# Reading a nanobody interface on ribosome-binding factor A

The target is ribosome-binding factor A, a bacterial protein that helps the small ribosomal subunit mature. Its site here spans a stretch of beta sheet, with neighbouring helices and loops.

Target sequence: MTGRRRVYRVAEKIRELIASKLCHTADPRFAMVTITSAAISADLGEAKIYWNINGGPERAQAAQSAFESAVGFFRSHLAKELGLRTVPRLRFYYDDTLDTVAEVERLFERLSREDKEGSGSQGVE

Starting nanobody: EVQLVESGGGVVQPGGSLRLSCVASRILRSFSSMAWYRQTPGNQRDWLATISRRGYKFYADSVKGRFTVSRDNAKNTVYLQMNSLRPEDTALYYCRDRYEDYWGQGTLVTVSS

Computed backbone of the complex, before any changes:
């Protein structure tokens, strides 16, 4: 139970740190990138960073390439700021389901879907 | 909870092609994106390709131009078409929804002479 709250706090801190670091980078491929959310695994070994960008698929592909090239840069920043025993691996995901909804509302939708899966159709098979 | 099953691996000669499949137990349009990874023994899983909910496609530099990700909603399936295969592509291949923390068994691809 307490581990779940710690995981959310760490994930939100990671999102904040990555977003802040983006504001201070000169790489034009990150221009107009938004970090929409982050999640971290229960063992703190893997962090998922969700992002979006205005400008269509070519801009998104360039941003993805920039993120992949900069993994070490971001991990070094996180190592400095988090004080965790180990720094998680970072995985960057383009988020075209982006809404401005807080992490809590996104979690609520997942819980609602799980309830409906127990009572509703399984969809097309 | 969605289960994803990888298939389509096998043994192929250098320069050959394979198509991997990732079948979901539920409709994929409930998930925002699907990604492919691979792993060699003793190494971490490397990201290869992603197809977003809207169909945007992303590729690692190591596979760009050789691999193509695609989706068939009628079959709840995501594909990885692998062309111009090299011995370095030998690995266990995985697919994963972006919200899942778990890995399946994967499907083995061996590229050898």
């Amino acid at each position: 139970m307490t581990g779940r709250r710690r995981v959310y706090r760490v994930a939100e801190k990671i999102r904040e740190l990555i977003a802040s670091k983006l504001c201070h980078t000169a790489d034009p491929r990150f221009a107009m990138v938004t970090i929409t959310s982050a999640a971290i695994s229960a063992d703190l070994g893997e962090a998922k960073i969700y992002w979006n960008i205005n400008g269509g698929p070519e801009r998104a592909q360039a941003a993805q390439s920039a993120f992949e090239s900069a993994v070490g840069f971001f991990r070094s920043h996180l190592a400095k700021e988090l004080g965790l025993r180990t720094v998680p691996r970072l995985r960057f995901y383009y988020d075209d389901t982006l809404d401005t909804v807080a992490e809590v509302e996104r979690l609520f939708e997942r819980l609602s879907r799980e309830d409906k899966e127990g009572s509703g159709s399984q969809g097309v098979e | 909870e969605v289960q994803l099953v990888e298939s389509g691996g096998g043994v192929v000669q250098p320069g050959g092609s394979l198509r991997l499949s990732c079948v979901a137990s539920r409709i994929l349009r409930s998930f925002s994106s699907m990604a492919w990874y691979r792993q060699t023994p003793g190494n971490q899983r490397d990201w290869l390709a992603t197809i977003s909910r809207r169909g945007y496609k992303f590729y690692a530099d190591s596979v760009k131009g050789r691999f193509t990700v695609s989706r068939d909603n009628a079959k709840n399936t995501v594909y990885l078409q692998m062309n111009s295969l090299r011995p370095e592509d030998t690995a266990l291949y995985y697919c994963r929804d972006r919200y899942e923390d778990y890995w399946g068994q994967g499907t083995l691809v061996t590229v050898s002479s």

All structures are computed, and the effect of each edit is inferred from those predictions rather than measured. Numbering runs sequentially along each chain, not by an antibody scheme. Edits are always to the binder, and each variant is built from and compared with the incumbent, the best design so far.

The starting binder lays CDR3 against the target's sheet and CDR2 against a helix and loop. From its framework, Tyr37 rests on target Arg91, and Trp47 on target Gln64 and Glu68.

## 1. What comes of arginine in place of Ser30 and proline in place of Ser32?

The variant ranks worse. In CDR1, Ser30 has no lasting contact and Ser32 only grazes target Asp96, yet the edited binder cannot be placed reliably. Proline may constrain the loop, but the two edits cannot be separated.

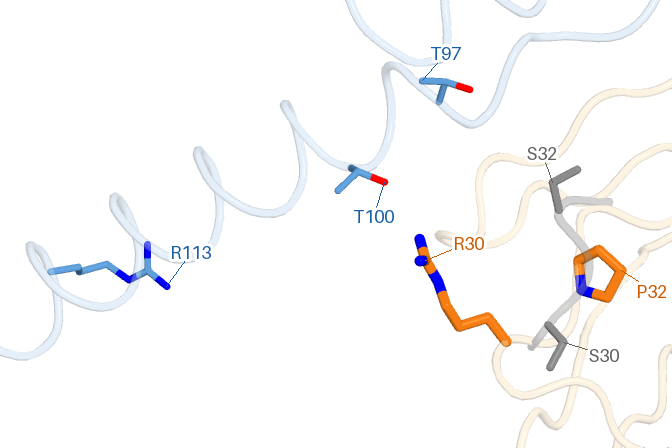
Binder edits Ser30 to arginine and Ser32 to proline with target Thr97, Thr100 and Arg113, showing old side chains in gray, new in orange and the target in blue. Throughout, dashed lines are the polar contacts of just the one model drawn; the description keeps to bonds found in a majority of the models.

## 2. What does aspartate in place of Arg98 do?

The ranking is essentially unchanged, and the incumbent stays. In CDR3, Arg98 packs against target Tyr50 and Tyr93, forms a salt bridge with Asp95, and hydrogen-bonds to Tyr50, Tyr94 and Thr97. Aspartate keeps only the Tyr93 packing, while the pose shifts and binder Tyr56 gains target Ala60. Arginine's extensive network appears replaceable.

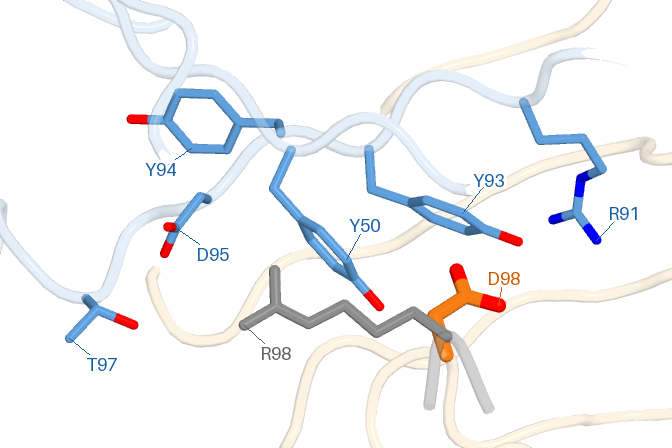
Aspartate in place of binder Arg98, with target Tyr50, Tyr93 and Asp95.

## 3. How do glutamine in place of Ser30 and leucine in place of Arg98 fare?

They underperform badly in silico, leaving no dependable pose. Leucine lacks polar side-chain groups for Arg98's partners, but aspartate gave up those bonds at little cost. Ser30, though not a steady contact, could equally be responsible.

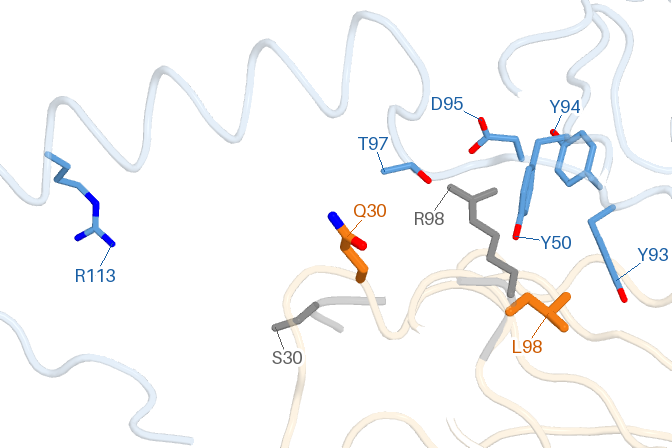
Binder edits Ser30 to glutamine and Arg98 to leucine, with target Tyr50, Tyr93, Asp95 and Arg113.

## 4. What about glutamate in place of Arg54?

This edit is expected to hurt greatly. Arg54, in CDR2, only brushes target Asp96, but with glutamate the docking becomes uncertain. A negative charge may be repelled by this acidic part of the target.

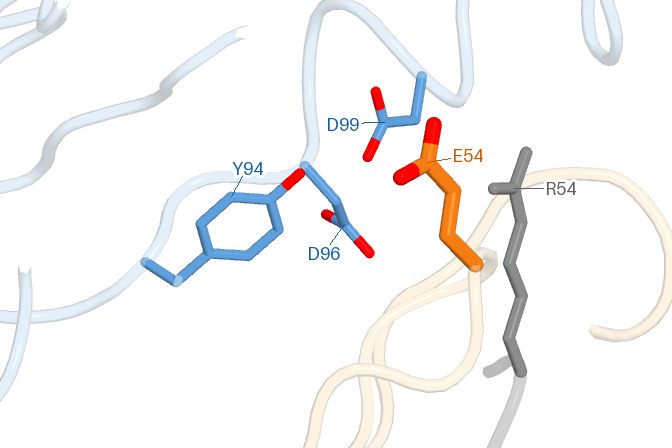
Glutamate in place of binder Arg54, with target Tyr94, Asp96 and Asp99.

## 5. What follows from serine in place of Phe58 and phenylalanine in place of Tyr99?

The pair ranks worse and has no reliable placement. Phe58, in CDR2, lies against target Ala60, Gln61, Gln64 and Tyr94, whereas Tyr99, in CDR3, just skims target Lys48, Tyr50 and Thr97. Losing the Phe58 ring is a plausible cause, though neither edit is isolated.

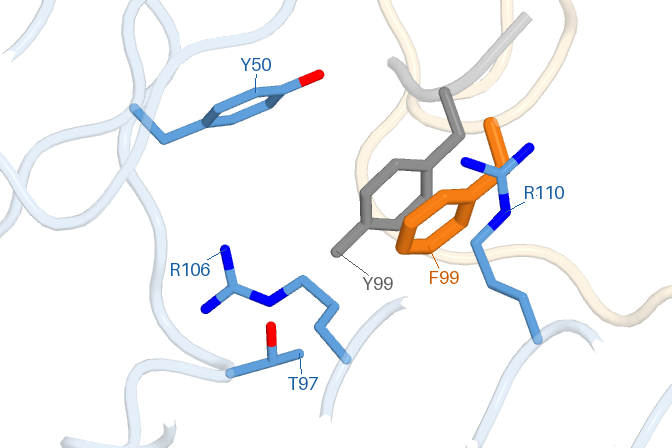
Phenylalanine in place of binder Tyr99, laid onto the earlier pose, with target Tyr50, Thr97, Arg106 and Arg110.

## 6. How does lysine in place of Arg96 compare?

It ranks far worse, with no convincing pose. Arg96, in CDR3, forms a salt bridge with target Glu46 but also sits near positive Lys48 and Arg91. Lysine may keep that repulsion while making the bridge less well.

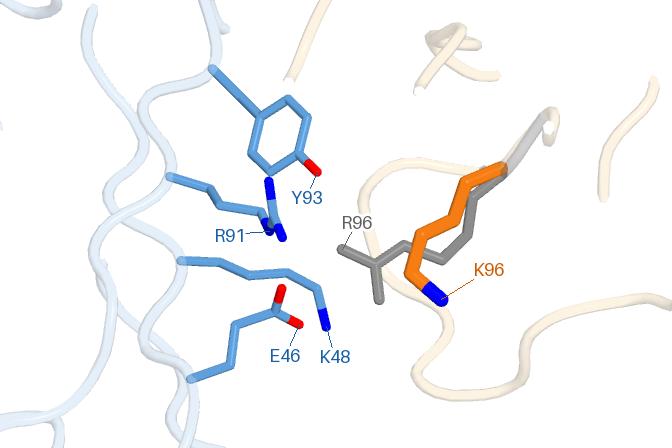
Lysine in place of binder Arg96, laid onto the earlier pose, with target Glu46, Lys48 and Arg91.

## 7. What happens with isoleucine in place of Tyr99?

The variant underperforms by a wide margin, and the prediction no longer settles on a complex. Tyr99's faint contacts do not explain this. A side chain branched close to the backbone might alter the shape of CDR3.

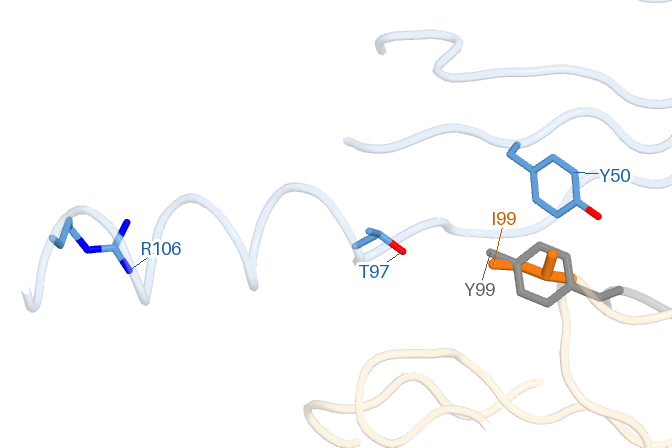
Isoleucine in place of binder Tyr99, with target Tyr50, Thr97 and Arg106.

## 8. What about isoleucine in place of Arg96, histidine in place of Arg98 and serine in place of Glu100?

Together these CDR3 edits rank better, and the variant becomes the incumbent. Ile96 gives up the bridge to target Glu46 and the like-charge crowding with Lys48 and Arg91, only grazing Tyr93. His98 keeps hydrogen bonds to target Tyr50 and Tyr94 and packs on Tyr93 and Tyr94, but loses Asp95. Ser100 lacks Glu100's backbone bond to target Lys48.

The pose shifts, pairing binder Arg54 with target Glu103 and bringing binder Arg45 near the like-charged target Arg91. Less repulsion around CDR3 may contribute, but no single edit can take the credit.

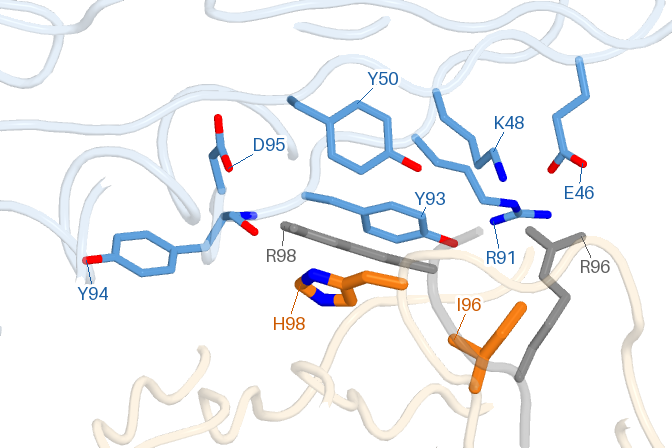
Binder edits Arg96 to isoleucine and Arg98 to histidine, with target Glu46, Lys48, Tyr50, Arg91 and Tyr93.

## 9. How do aspartate in place of Arg54 and tyrosine in place of Phe58 perform?

They rank far worse, and the pose is unresolved. Arg54 now lies against target Asp99 and bridges to Glu103, so aspartate is probably unwelcome, as glutamate was. Tyrosine also adds a hydroxyl where Phe58 meets target Ala60, Gln61 and Tyr94, with an effect that cannot be separated.

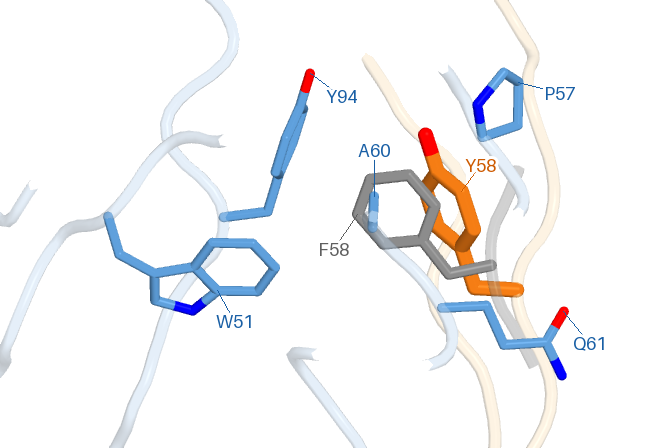
Tyrosine in place of binder Phe58, with target Ala60, Gln61 and Tyr94.

## 10. What comes of threonine in place of Ser52 and asparagine in place of Arg53?

This CDR2 pair outperforms the incumbent in silico and replaces it. Thr52 keeps serine's packing on target Tyr94 and adds a hydrogen bond to Asp96. Asn53 still lies against target Asp96, trading arginine's bond to Thr100 for a backbone bond to Asp96. Binder Arg45 also loses its like-charge contact with target Arg91. Compact polar residues seem to suit this loop, though their shares are unknown.

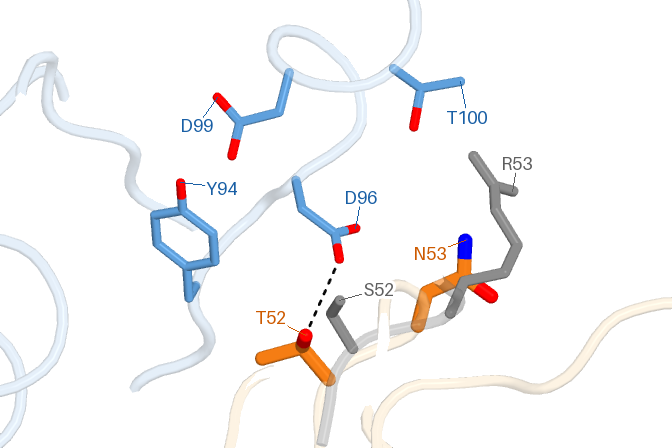
Binder edits Ser52 to threonine and Arg53 to asparagine, with target Tyr94, Asp96 and Thr100.

## 11. What does lysine in place of Asp101 do?

It is expected to hurt severely. Asp101, in CDR3, rests on target Ser41 and forms a salt bridge with Lys48. The variant adopts a different pose, with lysine just reaching the target's terminal Glu125. Turning attraction into repulsion is the likely reason.

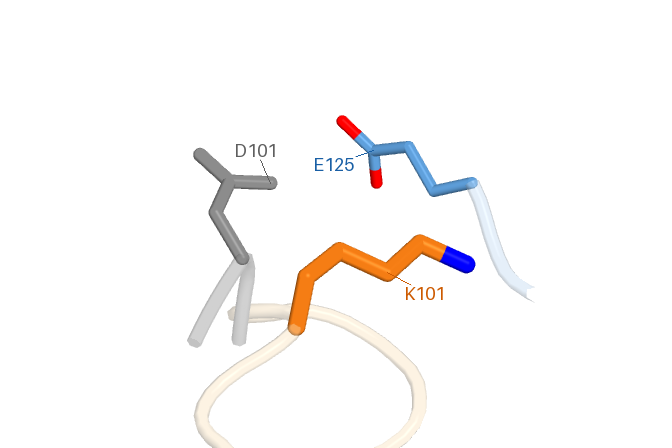
Lysine in place of binder Asp101, the old binder laid onto the new pose, with target Glu125.

## 12. What about tryptophan in place of Asp97 and arginine in place of Ser100?

The variant ranks far worse, with no trustworthy docking. In CDR3, Asp97 lightly touches target Arg91 and Tyr93, and Ser100 makes a backbone hydrogen bond to Arg91. Added bulk, or a more positive charge beside that arginine, could be the trouble.

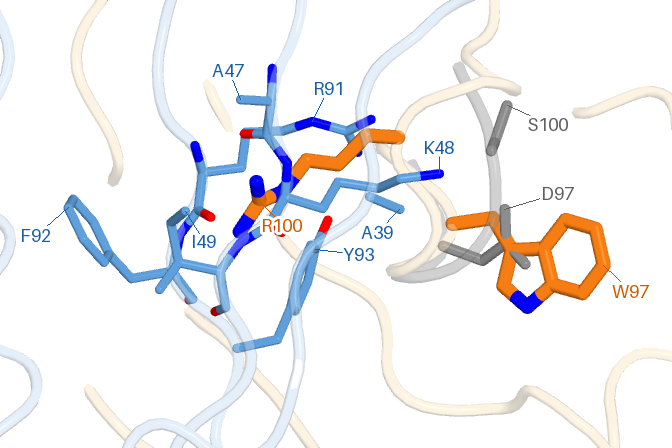
Binder edits Asp97 to tryptophan and Ser100 to arginine, laid onto the earlier pose, with target Lys48, Arg91 and Tyr93.

## 13. How do isoleucine in place of Tyr56, arginine in place of Ile96 and glutamate in place of His98 fare?

They underperform heavily, and no clear pose emerges. In the incumbent, CDR2's Tyr56 covers target Pro57 and Tyr94, Ile96 packs on target Arg91, and His98 meets target Tyr50 and Tyr93. Arginine may restore the earlier repulsion, but any of the edits could be responsible.

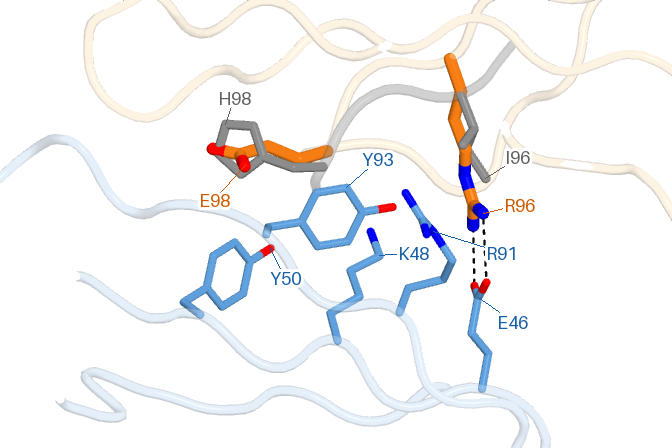
Binder edits Ile96 to arginine and His98 to glutamate, with target Lys48, Tyr50, Arg91 and Tyr93.

## 14. What happens with asparagine in place of His98?

It ranks better and is carried forward. Like histidine, asparagine packs against target Tyr50 and Tyr93 and makes a backbone bond to Tyr50, while binder Gln44 loses touch with target Arg89. The contacts do not explain the gain, but a ring appears unnecessary here.

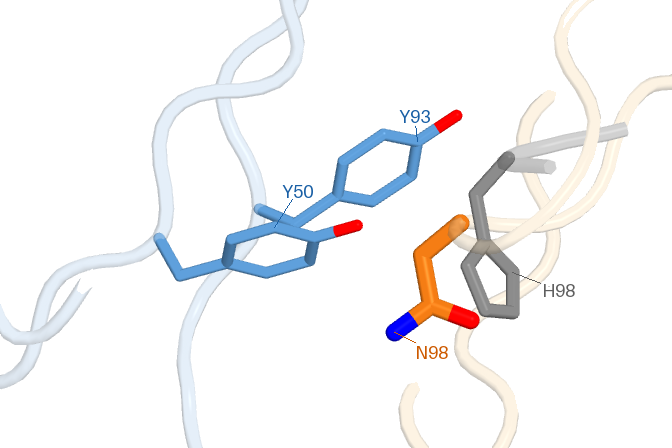
Asparagine in place of binder His98, with target Tyr50 and Tyr93.

## 15. What happens with asparagine in place of Asp97?

The variant ranks far worse. Asp97 now makes backbone hydrogen bonds to target Arg91 and Tyr93, whereas asparagine only brushes Tyr93. As the pose shifts, binder Ser33 gains a bond to target Asp96, but binder Tyr37, Arg54 and Tyr56 lose contacts with target Arg91, Asp96 and Tyr94, respectively. The two side chains are similar in size, so the negative charge may help position the loop.

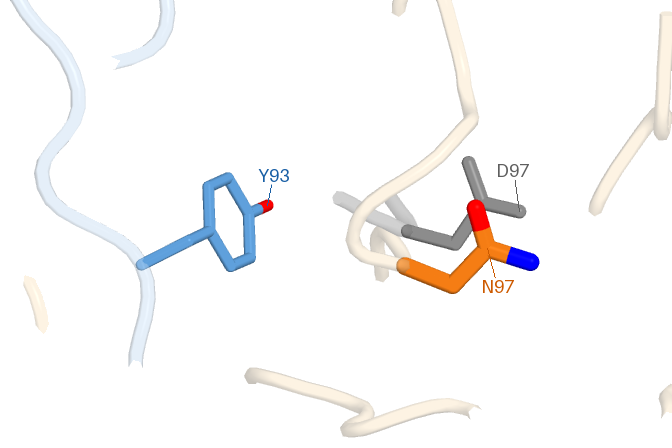
Asparagine in place of binder Asp97, with target Tyr93.

## 16. How does leucine in place of Phe58 compare?

Leucine underperforms in silico. It keeps target Ala60 and Gln61 but loses Gln64 and Tyr94, suggesting that the ring's breadth matters. Binder Ile96 and Asp97 also lose their hold on the target's sheet. New contacts from binder Gln44 to target Arg89 and binder Tyr99 to target Asp95 do not compensate.

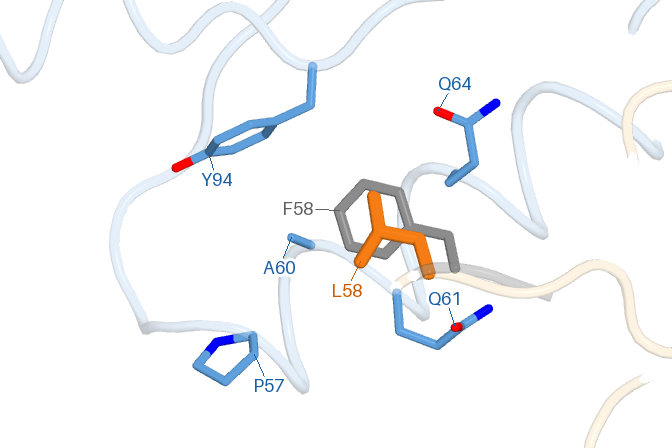
Leucine in place of binder Phe58, with target Ala60, Gln61, Gln64 and Tyr94.

## 17. What does tyrosine in place of Phe31 do?

A large loss is predicted. Phe31, in CDR1, packs against target Thr100 and Val104, while tyrosine finds no lasting contact, and binder Asp101 slips off target Ser41. The added hydroxyl may fit poorly against this largely nonpolar patch.

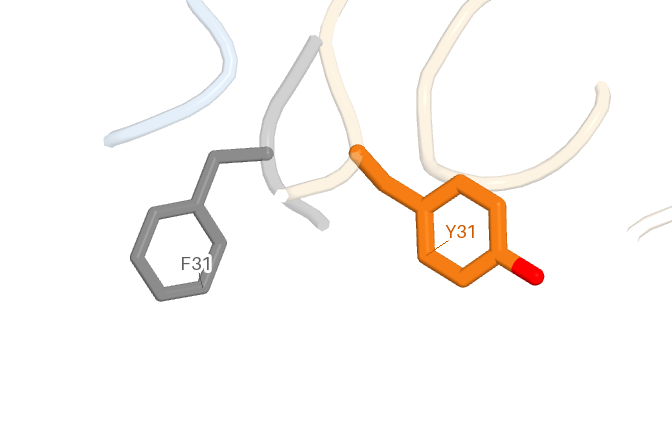
Tyrosine in place of binder Phe31, the old binder laid onto the new pose, with no target residue close enough to draw.

## 18. What about glutamine in place of Asn98?

The edit is expected to help, and this variant becomes the incumbent. Glutamine retains the packing on target Tyr50 and Tyr93 and the backbone bond to Tyr50, although binder Asp97 loses its bond to target Tyr93. The longer amide may sit more comfortably against the rings, but the contacts do not establish that.

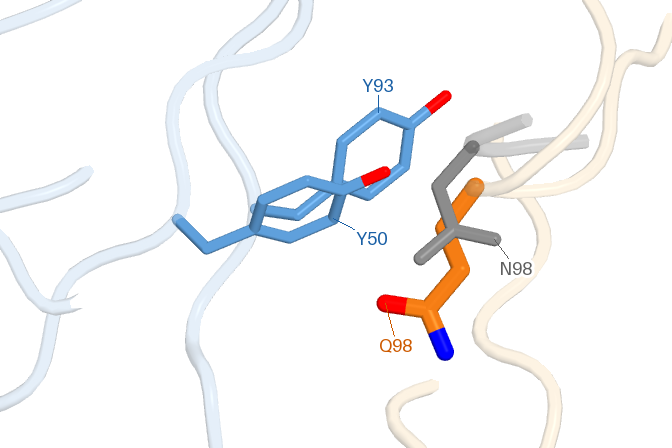
Glutamine in place of binder Asn98, with target Tyr50 and Tyr93.

## 19. What comes of phenylalanine in place of Thr52?

It ranks far worse. Phenylalanine still touches target Tyr94 but loses the hydrogen bond to Asp96. The pose shifts, binder Tyr56 and Phe58 leave target Tyr94, and binder Arg54 loses its backbone bond to target Asp96, although binder Trp103 gains packing on target Glu46. The large ring probably displaces its CDR2 neighbours.

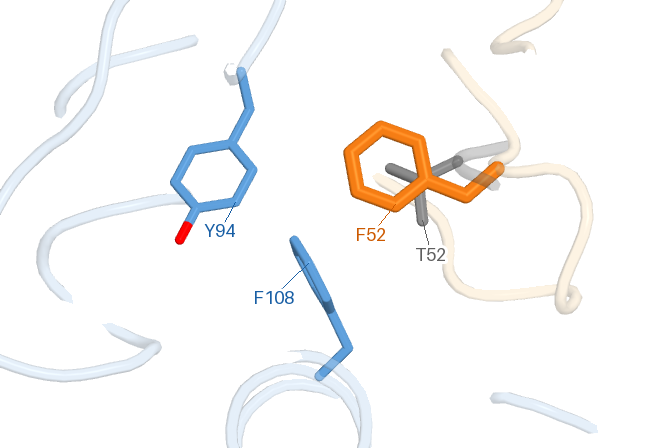
Phenylalanine in place of binder Thr52, the old binder laid onto the new pose, with target Tyr94 and Phe108.

## What this target wants

The best design is variant 18, which carries Thr52, Asn53, Ile96, Gln98 and Ser100. It ranks far better than the start, and its interface is predicted with confidence.

Final nanobody: EVQLVESGGGVVQPGGSLRLSCVASRILRSFSSMAWYRQTPGNQRDWLATITNRGYKFYADSVKGRFTVSRDNAKNTVYLQMNSLRPEDTALYYCIDQYSDYWGQGTLVTVSS

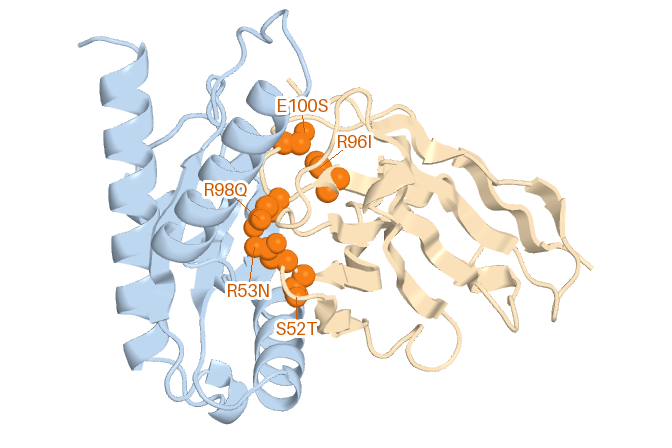
The final complex, with the target in pale blue, the binder in pale orange and side chains that differ from the start as orange spheres.

In CDR3, the predictions favor a neutral amide at 98, ideally glutamine, against target Tyr50 and Tyr93. They favor aspartate at 97, near target Arg91, and at 101, paired with target Lys48. Ile96 and Ser100 both meet target Arg91, though their benefit is seen only as part of a group. Backbone hydrogen bonds from binder positions 97 to 100 tie this loop to the sheet.

In CDR2, they favor compact polar residues at 52 and 53 and arginine at 54, all around target Asp96. Tyr56 and Phe58 provide aromatic surfaces that span target Tyr94 and the nearby helix. Framework Tyr37, Trp47 and Trp103 add packing but are untested.

The predictions disfavor lysine at binder 96 or 101, an acid at 54, a bulky ring at 52, leucine at 58 and asparagine at 97. They also favor keeping Phe31 and Tyr99, where tyrosine and isoleucine, respectively, are expected to hurt greatly.